Biochemist: Which surface of the target does this binder cover? The target is Protein YrdA, and the binder is a small helical protein.

Structural biologist: It covers a patch made mostly of loops, with a few strand residues, where greasy side chains lie close to charged and polar ones. The structures and the outcomes we discuss are all computed; none has been measured.

Biochemist: Here are the sequences we start from.
Target: MIKKYKQYTPIVGKDSYIFPQAVLLGNIEMGENCIVYPNVVIRGEDNKVSIGDNTNIQENSCIHTEIGIDVNIGKNVTIGHNAIVHGCTIADDCIIGMGAIVQNGVVIEKNCIIGAGAIVPQNMIVPEGHIAYGVPAKIIRKLKKEDYEEIKESTEEYQQYRKQLLNE
Starting binder, the first parent sequence: GLSPAEKERQHRARLKERYKIAYKSYLEIGFSPEEAKERAQRMVREARARFDKNMASERVRALALALGLPPNQ

Co-folded model of the target and the binder:
């Protein structure tokens, strides 16, 4: 379901697939070739949610701005099941593990992995090429070759699912 | 909701605090003082650019609505 809020109608790029059970409300700009799974809620009001190309957002995830803080999600991002992304920036080529909570003011730089169930505390910065995990999340290590491959493979896998859904 | 001027003031304050947090975080991760400064400055510049783009888009959209025009014209 795509719904207007005040003057804001969600904008969704070409060849993105949004399941009927997902809710996009208000000030949202989504790029091309995204996929949004059932029971995802994305909500923007006066502050904007921006989502880059090829990003997948999995079941039951919640994406919302904070007063005065936009949400910026880059290209080729995987947002795992039941994640909370609130008032933060996630750059290109990241994986947000299932059940993770990304809090206000967080900046996750490109090529990062947030471990499943992590709580990323307010204003934390996860610098390019790192994995963070835990409650509260800590930077655990730099990514290895296998981790960069995992990020790329996750995007590619969901692109194949998107193509299949569009061809049905 | 906040006025555009209030949004601008709050954003400037957040950028100042963001720089301090970022610089310290980059140092703790192991970057040199020069790299930490450069990375923190870049982060703040990028955040400012995104804010400015969004504020400009809101102004254009508000003007179109006031004139009875479609938002994309």
């Amino acid at each position: 379901m795509i719904k207007k809020y005040k003057q804001y109608t969600p904008i969704v790029g070409k060849d993105s697939y949004i399941f009927p059970q997902a809710v996009l409300l208000g000030n949202i700009e989504m790029g091309e070739n995204c996929i949004v799974y059932p029971n995802v809620v994305i909500r923007g009001e006066d502050n904007k949610v921006s989502i880059g190309d090829n990003t997948n957002i999995q079941e039951n995830s919640c994406i919302h701005t904070e007063i005065g803080i936009d949400v910026n999600i880059g290209k080729n991002v995987t947002i795992g099941h039941n994640a909370i992304v609130h008032g933060c920036t996630i750059a290109d080529d990241c994986i947000i593990g299932m059940g993770a909570i990304v809090q206000n003011g967080v900046v996750i730089e490109k090529n990062c992995i947030i471990g499943a169930g992590a709580i990323v505390p307010q204003n934390m910065i996860v610098p390019e090429g790192h994995i963070a995990y835990g409650v509260p999340a800590k930077i655990i290590r730099k990514l290895k070759k296998e981790d960069y491959e995992e990020i790329k493979e996750s995007t590619e896998e969901y692109q194949q699912y998107r193509k299949q859904l569009l061809n049905e | 909701g906040l006025s555009p001027a209030e949004k601008e003031r709050q954003h400037r304050a957040r950028l100042k605090e963001r720089y301090k947090i970022a610089y310290k975080s980059y140092l703790e991760i192991g970057f040199s003082p020069e790299e930490a400064k450069e990375r923190a400055q870049r982060m703040v510049r990028e955040a400012r650019a995104r804010f400015d783009k969004n504020m400009a888009s809101e102004r254009v959209r508000a003007l179109a609505l006031a004139l009875g025009l479609p938002p994309n014209q």
Where do its main contacts fall?

Structural biologist: On helix 1, the binder's Ile29 packs on the target's Pro127 and Ile139, and Tyr26 hydrogen-bonds to the target's Glu109. On helix 2, Met43 packs on the target's Val107 and Ile125, and Asn54 hydrogen-bonds to the target's Asp70. Each trial alters the parent sequence, which is replaced only when a variant ranks better.

Biochemist: The first trial pairs p.Ala22Asp with p.Arg50Phe. Ala22 just grazes the target's Ile125, and Arg50 packs on its Asn72. What happens?

Structural biologist: The pair is predicted to be strongly damaging, so the parent sequence stays. The model gives no reliable placement, so no new contacts can be read. One likely problem is Asp22, which brings a charge towards greasy Ile125.

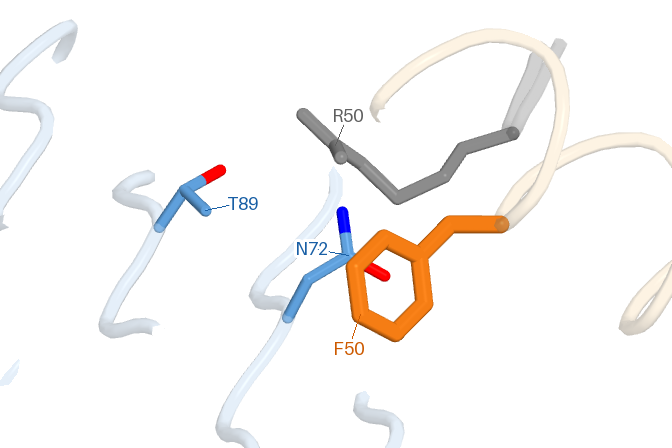
Close-up of p.Arg50Phe, with the old side chain gray, the new one orange, and the target's Asn72 and Thr89 blue. Each close-up shows one of several predicted models, with close polar atoms joined by dashes; the description keeps to bonds found in a majority of the models.

Biochemist: Next come p.Asn54Leu and p.Leu65Ile. Asn54 hydrogen-bonds to the target's Asp70, while Leu65 packs on its Gln7.

Structural biologist: Computed binding goes down sharply, and the parent sequence is kept. Again the binder can't be placed with confidence. A greasy Leu54 is probably a poor neighbour for charged Asp70, though the trial doesn't separate the two changes.

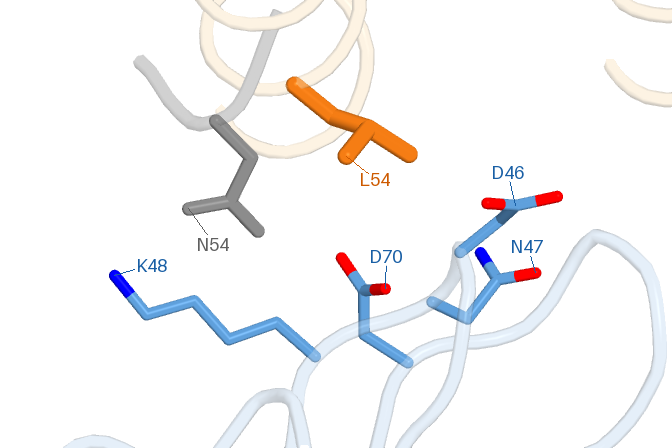
Close-up of p.Asn54Leu near the target's Asp46, Asn47, Lys48 and Asp70.

Biochemist: What about p.Arg50Ala with p.Glu58Met? Arg50 packs on the target's Asn72, and Glu58 lightly touches its Tyr8, Asn27 and Asp46.

Structural biologist: Predicted affinity is much lower, so neither change is carried forward. With no dependable pose, the contacts can't explain the loss. Alanine may simply be too short to cover Asn72 as arginine does.

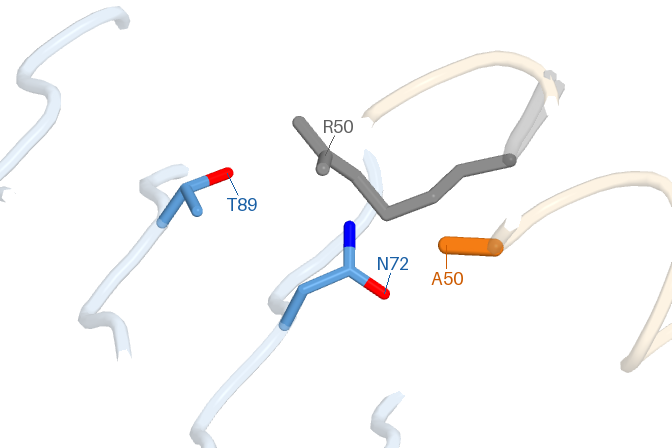
Close-up of p.Arg50Ala near the target's Asn72 and Thr89.

Biochemist: The following trial joins p.Arg18Gln and p.Met43Lys. Arg18 hydrogen-bonds to the backbone of the target's Gly105 and packs on it; Met43 sits against the target's Val107 and Ile125.

Structural biologist: This combination is predicted to be severely damaging, and the parent sequence is unchanged. The model doesn't settle on a pose. Lys43 would set a positive charge against two greasy residues, which may be a large part of the cost.

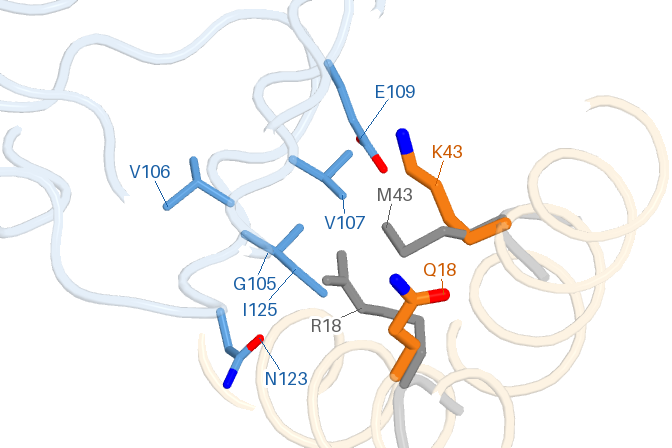
Close-up of p.Arg18Gln and p.Met43Lys, laid onto the earlier design's pose, near the target's Gly105, Val106, Val107, Glu109, Asn123 and Ile125.

Biochemist: Now p.Ile21Asn and p.Tyr26Trp. Ile21 packs on the target's Asn123. Tyr26 hydrogen-bonds to Glu109 and packs on Glu109 and Pro127, all on the target.

Structural biologist: Computed binding goes down, and the parent sequence stands. Asn21 now packs on the target's Ile125, and Trp26 keeps only Pro127. Arg18 also loses its contacts with Gly105. Tryptophan's failure to keep the Glu109 hydrogen bond is one plausible reason.

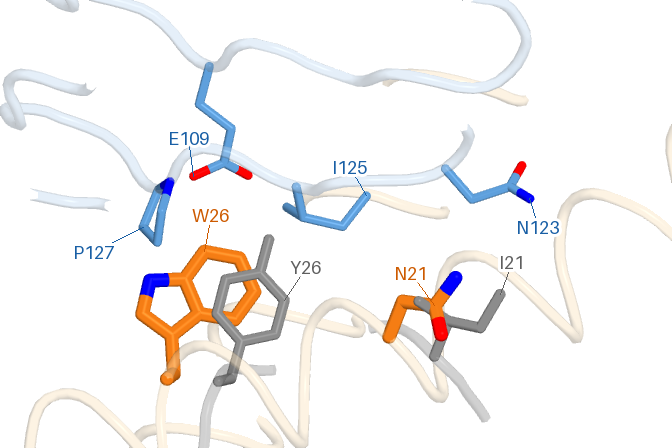
Close-up of p.Tyr26Trp and p.Ile21Asn near the target's Glu109, Asn123, Ile125 and Pro127.

Biochemist: Then p.Arg14Met and p.Ala22Met. Arg14 hydrogen-bonds to the backbone of the target's Ile67 and Gly68 and packs on Gly68 and Ile69. Ala22 only grazes Ile125.

Structural biologist: The two together are predicted to be damaging and are dropped. Met22 gains packing on the target's Val107 and Ile125, but Met43 loses Ile125. New polar contacts also form, from the binder's Arg39 to Glu109 and from Asn54 to Lys48. The likely cost is at Met14, which is left with only a slight touch on Gly68.

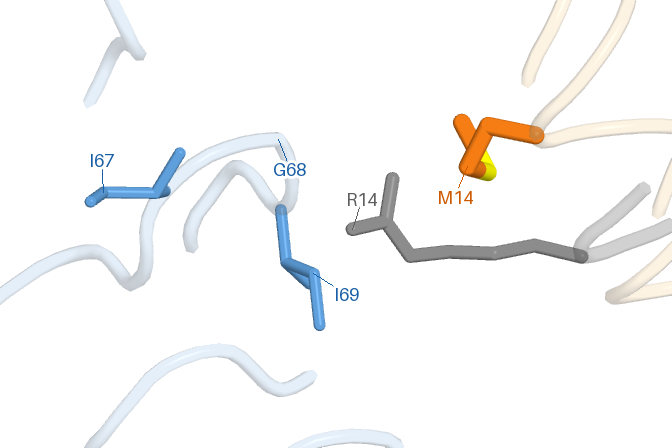
Close-up of p.Arg14Met near the target's Ile67, Gly68 and Ile69.

Biochemist: How do p.Arg18Glu and p.Asn54Ala fare? Arg18 holds the target's Gly105, and Asn54 hydrogen-bonds to its Asp70.

Structural biologist: Predicted affinity is lower, and the parent sequence remains. Glu18 hydrogen-bonds to the target's Asn123, while Ala54 only brushes Ile67 and Gly68. The whole binder sits differently, so the contacts don't show which change is responsible.

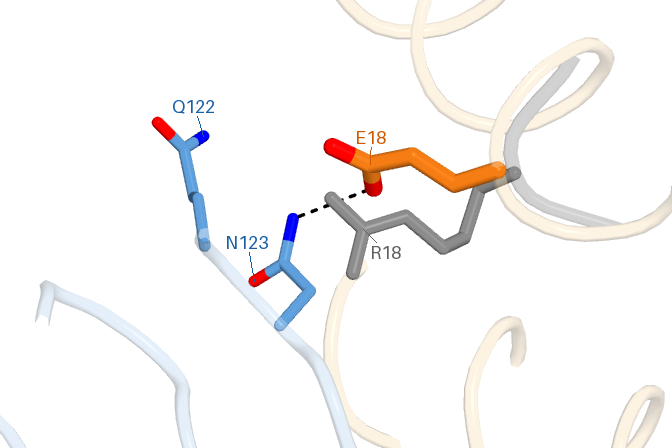
Close-up of p.Arg18Glu, with the old binder laid onto the new pose, near the target's Gln122 and Asn123.

Biochemist: The next pair is p.Ser25Thr and p.Ile29Val. Ser25 has no steady contact, and Ile29 packs on the target's Pro127 and Ile139.

Structural biologist: Computed binding goes up by a large margin, and both changes enter the parent sequence. Thr25 packs on Pro127, and Val29 keeps its old contacts and adds the target's His130. Elsewhere, Leu2 gains Ile67 and Met43 gains Glu109, although Arg18 loses Gly105. Threonine's extra methyl probably helps cover Pro127, but the pair was tried only together.

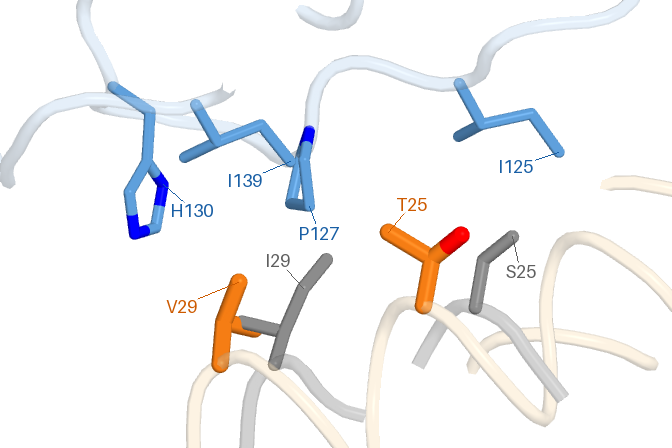
Close-up of p.Ile29Val and p.Ser25Thr near the target's Ile125, Pro127, His130 and Ile139.

Biochemist: From that new parent sequence, p.Thr25Ser is tried with p.Arg50Lys. Thr25 packs on the target's Pro127, and Arg50 on its Asn72.

Structural biologist: The pair is predicted to be damaging, so Thr25 and Arg50 stay. Ser25 makes only light contact with Ile125 and Pro127, Lys50 still packs on Asn72, and Ile21 loses Asn123. Losing threonine's methyl is a reasonable suspect.

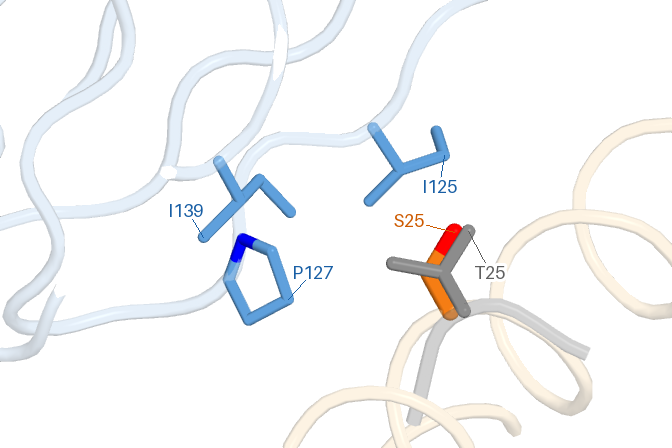
Close-up of p.Thr25Ser near the target's Ile125, Pro127 and Ile139.

Biochemist: Consider p.Lys7His and p.Met43Ile. Lys7 lightly touches the target's Asp46, and Met43 packs on its Val107, Glu109 and Ile125.

Structural biologist: Predicted affinity is far lower, and the parent sequence holds. His7 has no steady contact, and Ile43 keeps Val107 and Ile125 but not Glu109. The binder also shifts: Arg18 gains Gly105 and Asn123, while Leu2 loses Ile67 and Arg14 loses Ile69. Isoleucine's shorter reach may contribute.

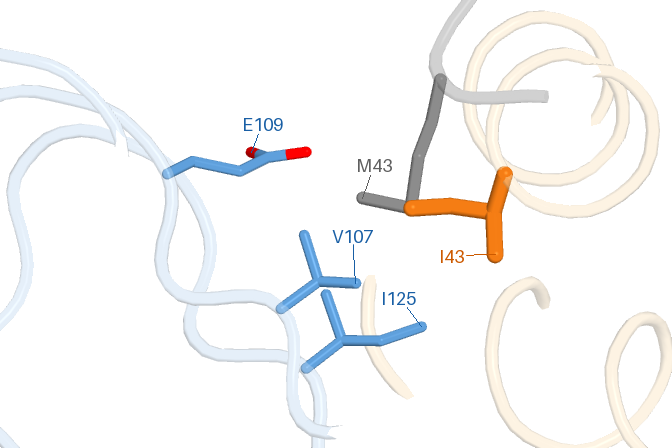
Close-up of p.Met43Ile near the target's Val107, Glu109 and Ile125.

Biochemist: Now p.Leu65Ile returns, this time with p.Gln73Asn. Leu65 packs on the target's Gln7, and Gln73 has no steady contact.

Structural biologist: This pair is predicted to be advantageous, and both changes are carried forward. Ile65 still packs on Gln7, and Asn73 lightly touches the target's Ile11. The binder's Arg39 forms a salt bridge with Glu128 and Pro71 packs on Gln7, while Ile21 loses Asn123. The added charge pairing may help, but nothing isolates either change.

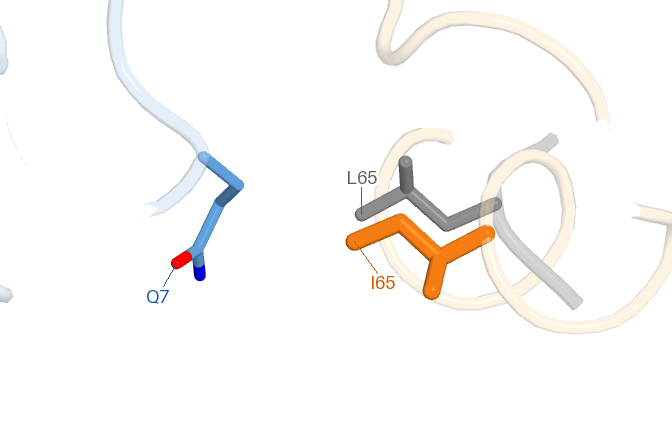
Close-up of p.Leu65Ile near the target's Gln7.

Biochemist: What do p.Tyr26His and p.Ala49Glu do? Tyr26 hydrogen-bonds to the target's Glu109 and packs on Glu109 and Pro127; Ala49 has no steady contact.

Structural biologist: Computed binding goes down, so the parent sequence is kept. His26 retains the hydrogen bond and Pro127 but no longer packs on Glu109, and Glu49 still touches nothing steadily. New polar contacts from Lys7 to Asp46 and from Arg42 to Glu128 don't rescue it. Histidine's smaller ring may cover less of the surface.

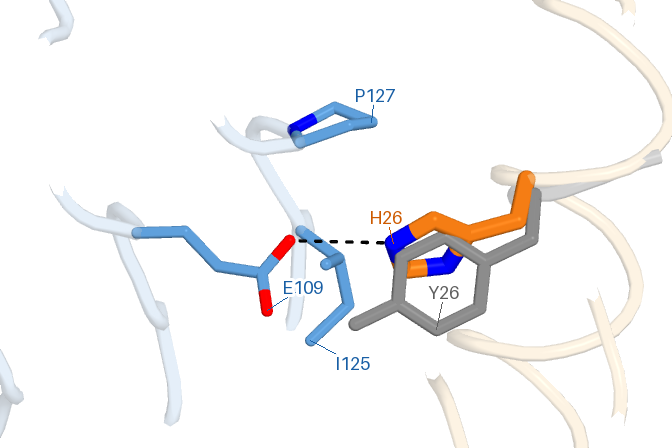
Close-up of p.Tyr26His near the target's Glu109, Ile125 and Pro127.

Biochemist: And p.Ala22Leu with p.Arg61Leu? Ala22 grazes the target's Ile125, and Arg61 packs on its Gln7 and Tyr8.

Structural biologist: These changes are predicted to be heavily damaging, and neither is kept. Leu22 packs on Ile125 and Leu61 keeps both its neighbours, yet Met43 loses Val107 and Ile125, and Val29 loses Ile139. The bulkier Leu22 may be crowding Met43 off the patch.

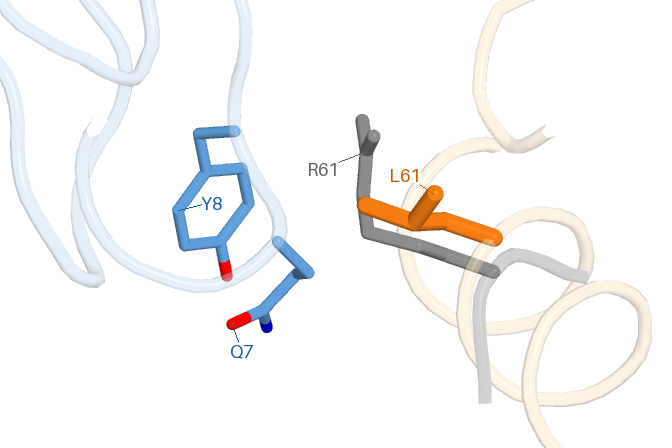
Close-up of p.Arg61Leu near the target's Gln7 and Tyr8.

Biochemist: The next trial is p.Leu2Tyr with p.Asn73Met. Leu2 packs on the target's Ile67, and Asn73 lightly touches its Ile11.

Structural biologist: Predicted affinity is lower, leaving the parent sequence as it was. Tyr2 still packs on Ile67, and Met73 has no steady contact. That small loss hardly explains the result.

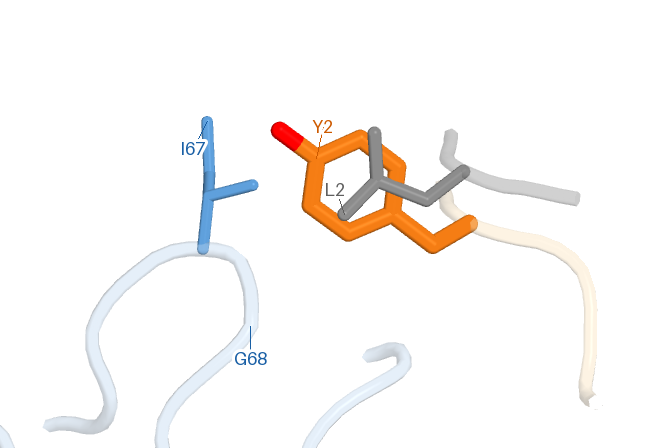
Close-up of p.Leu2Tyr near the target's Ile67 and Gly68.

Biochemist: Then p.Asn54Gln and p.Asn73Tyr. Asn54 hydrogen-bonds to the target's Asp70, and Asn73 grazes its Ile11.

Structural biologist: The pair is predicted to be tolerated, with computed binding about level, so the parent sequence isn't replaced. Gln54 only lightly touches the target's Lys48 and Asp70, and Tyr73 has no steady contact. Gln54 stays polar, which may be why losing the hydrogen bond costs so little.

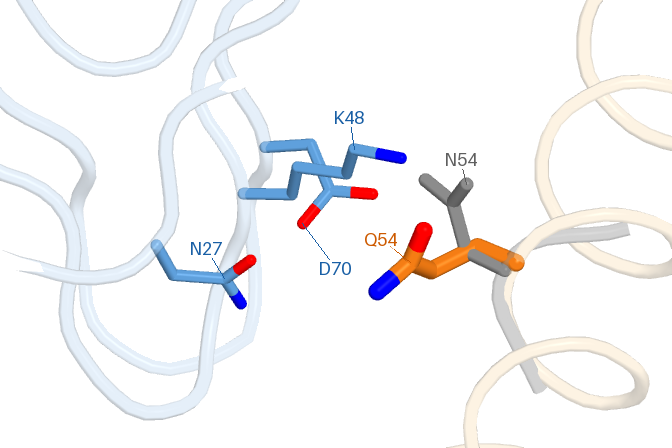
Close-up of p.Asn54Gln near the target's Asn27, Lys48 and Asp70.

Biochemist: Which sequence ends up best?

Structural biologist: The one carrying p.Ser25Thr, p.Ile29Val, p.Leu65Ile and p.Gln73Asn, predicted to be far better than the start.
Final binder: GLSPAEKERQHRARLKERYKIAYKTYLEVGFSPEEAKERAQRMVREARARFDKNMASERVRALAIALGLPPNN

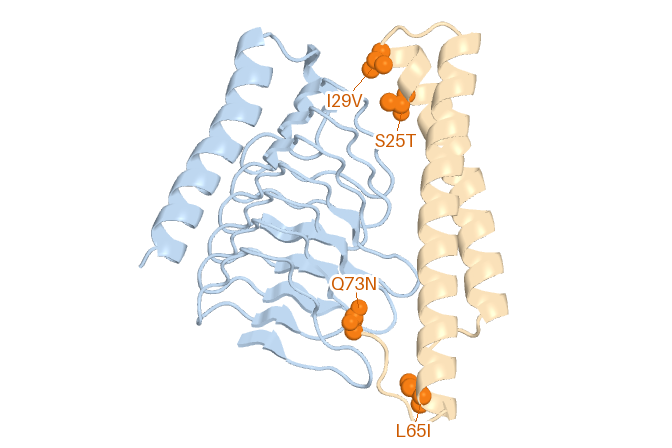
The whole final complex, with the target pale blue, the binder pale orange, and the side chains that differ from the start as orange spheres.

Biochemist: So what does this target want from a binder?

Structural biologist: The predictions favor a greasy core with polar contacts around it. Thr25 and Val29 suit the target's Pro127, His130 and Ile139. Position 43 favors methionine against Val107 and Ile125; lysine and isoleucine both sit in heavily losing pairs. Position 22 seems best small, since aspartate, methionine and leucine all appear in losing pairs.

Tyr26 is worth keeping because it both hydrogen-bonds to Glu109 and packs there, which neither tryptophan nor histidine manages. Arg50 is the safest choice over Asn72, though every replacement came with a partner. At position 54, facing Asp70, a polar side chain looks sensible: glutamine is tolerated, while leucine and alanine occur in losing pairs. Ile65 works against Gln7, and position 73 shows no clear demand.

The things to avoid are a charge pointed at the Val107 and Ile125 patch, and extra bulk beside Met43. Because the changes came in pairs, these remain leanings, and single changes would test them better.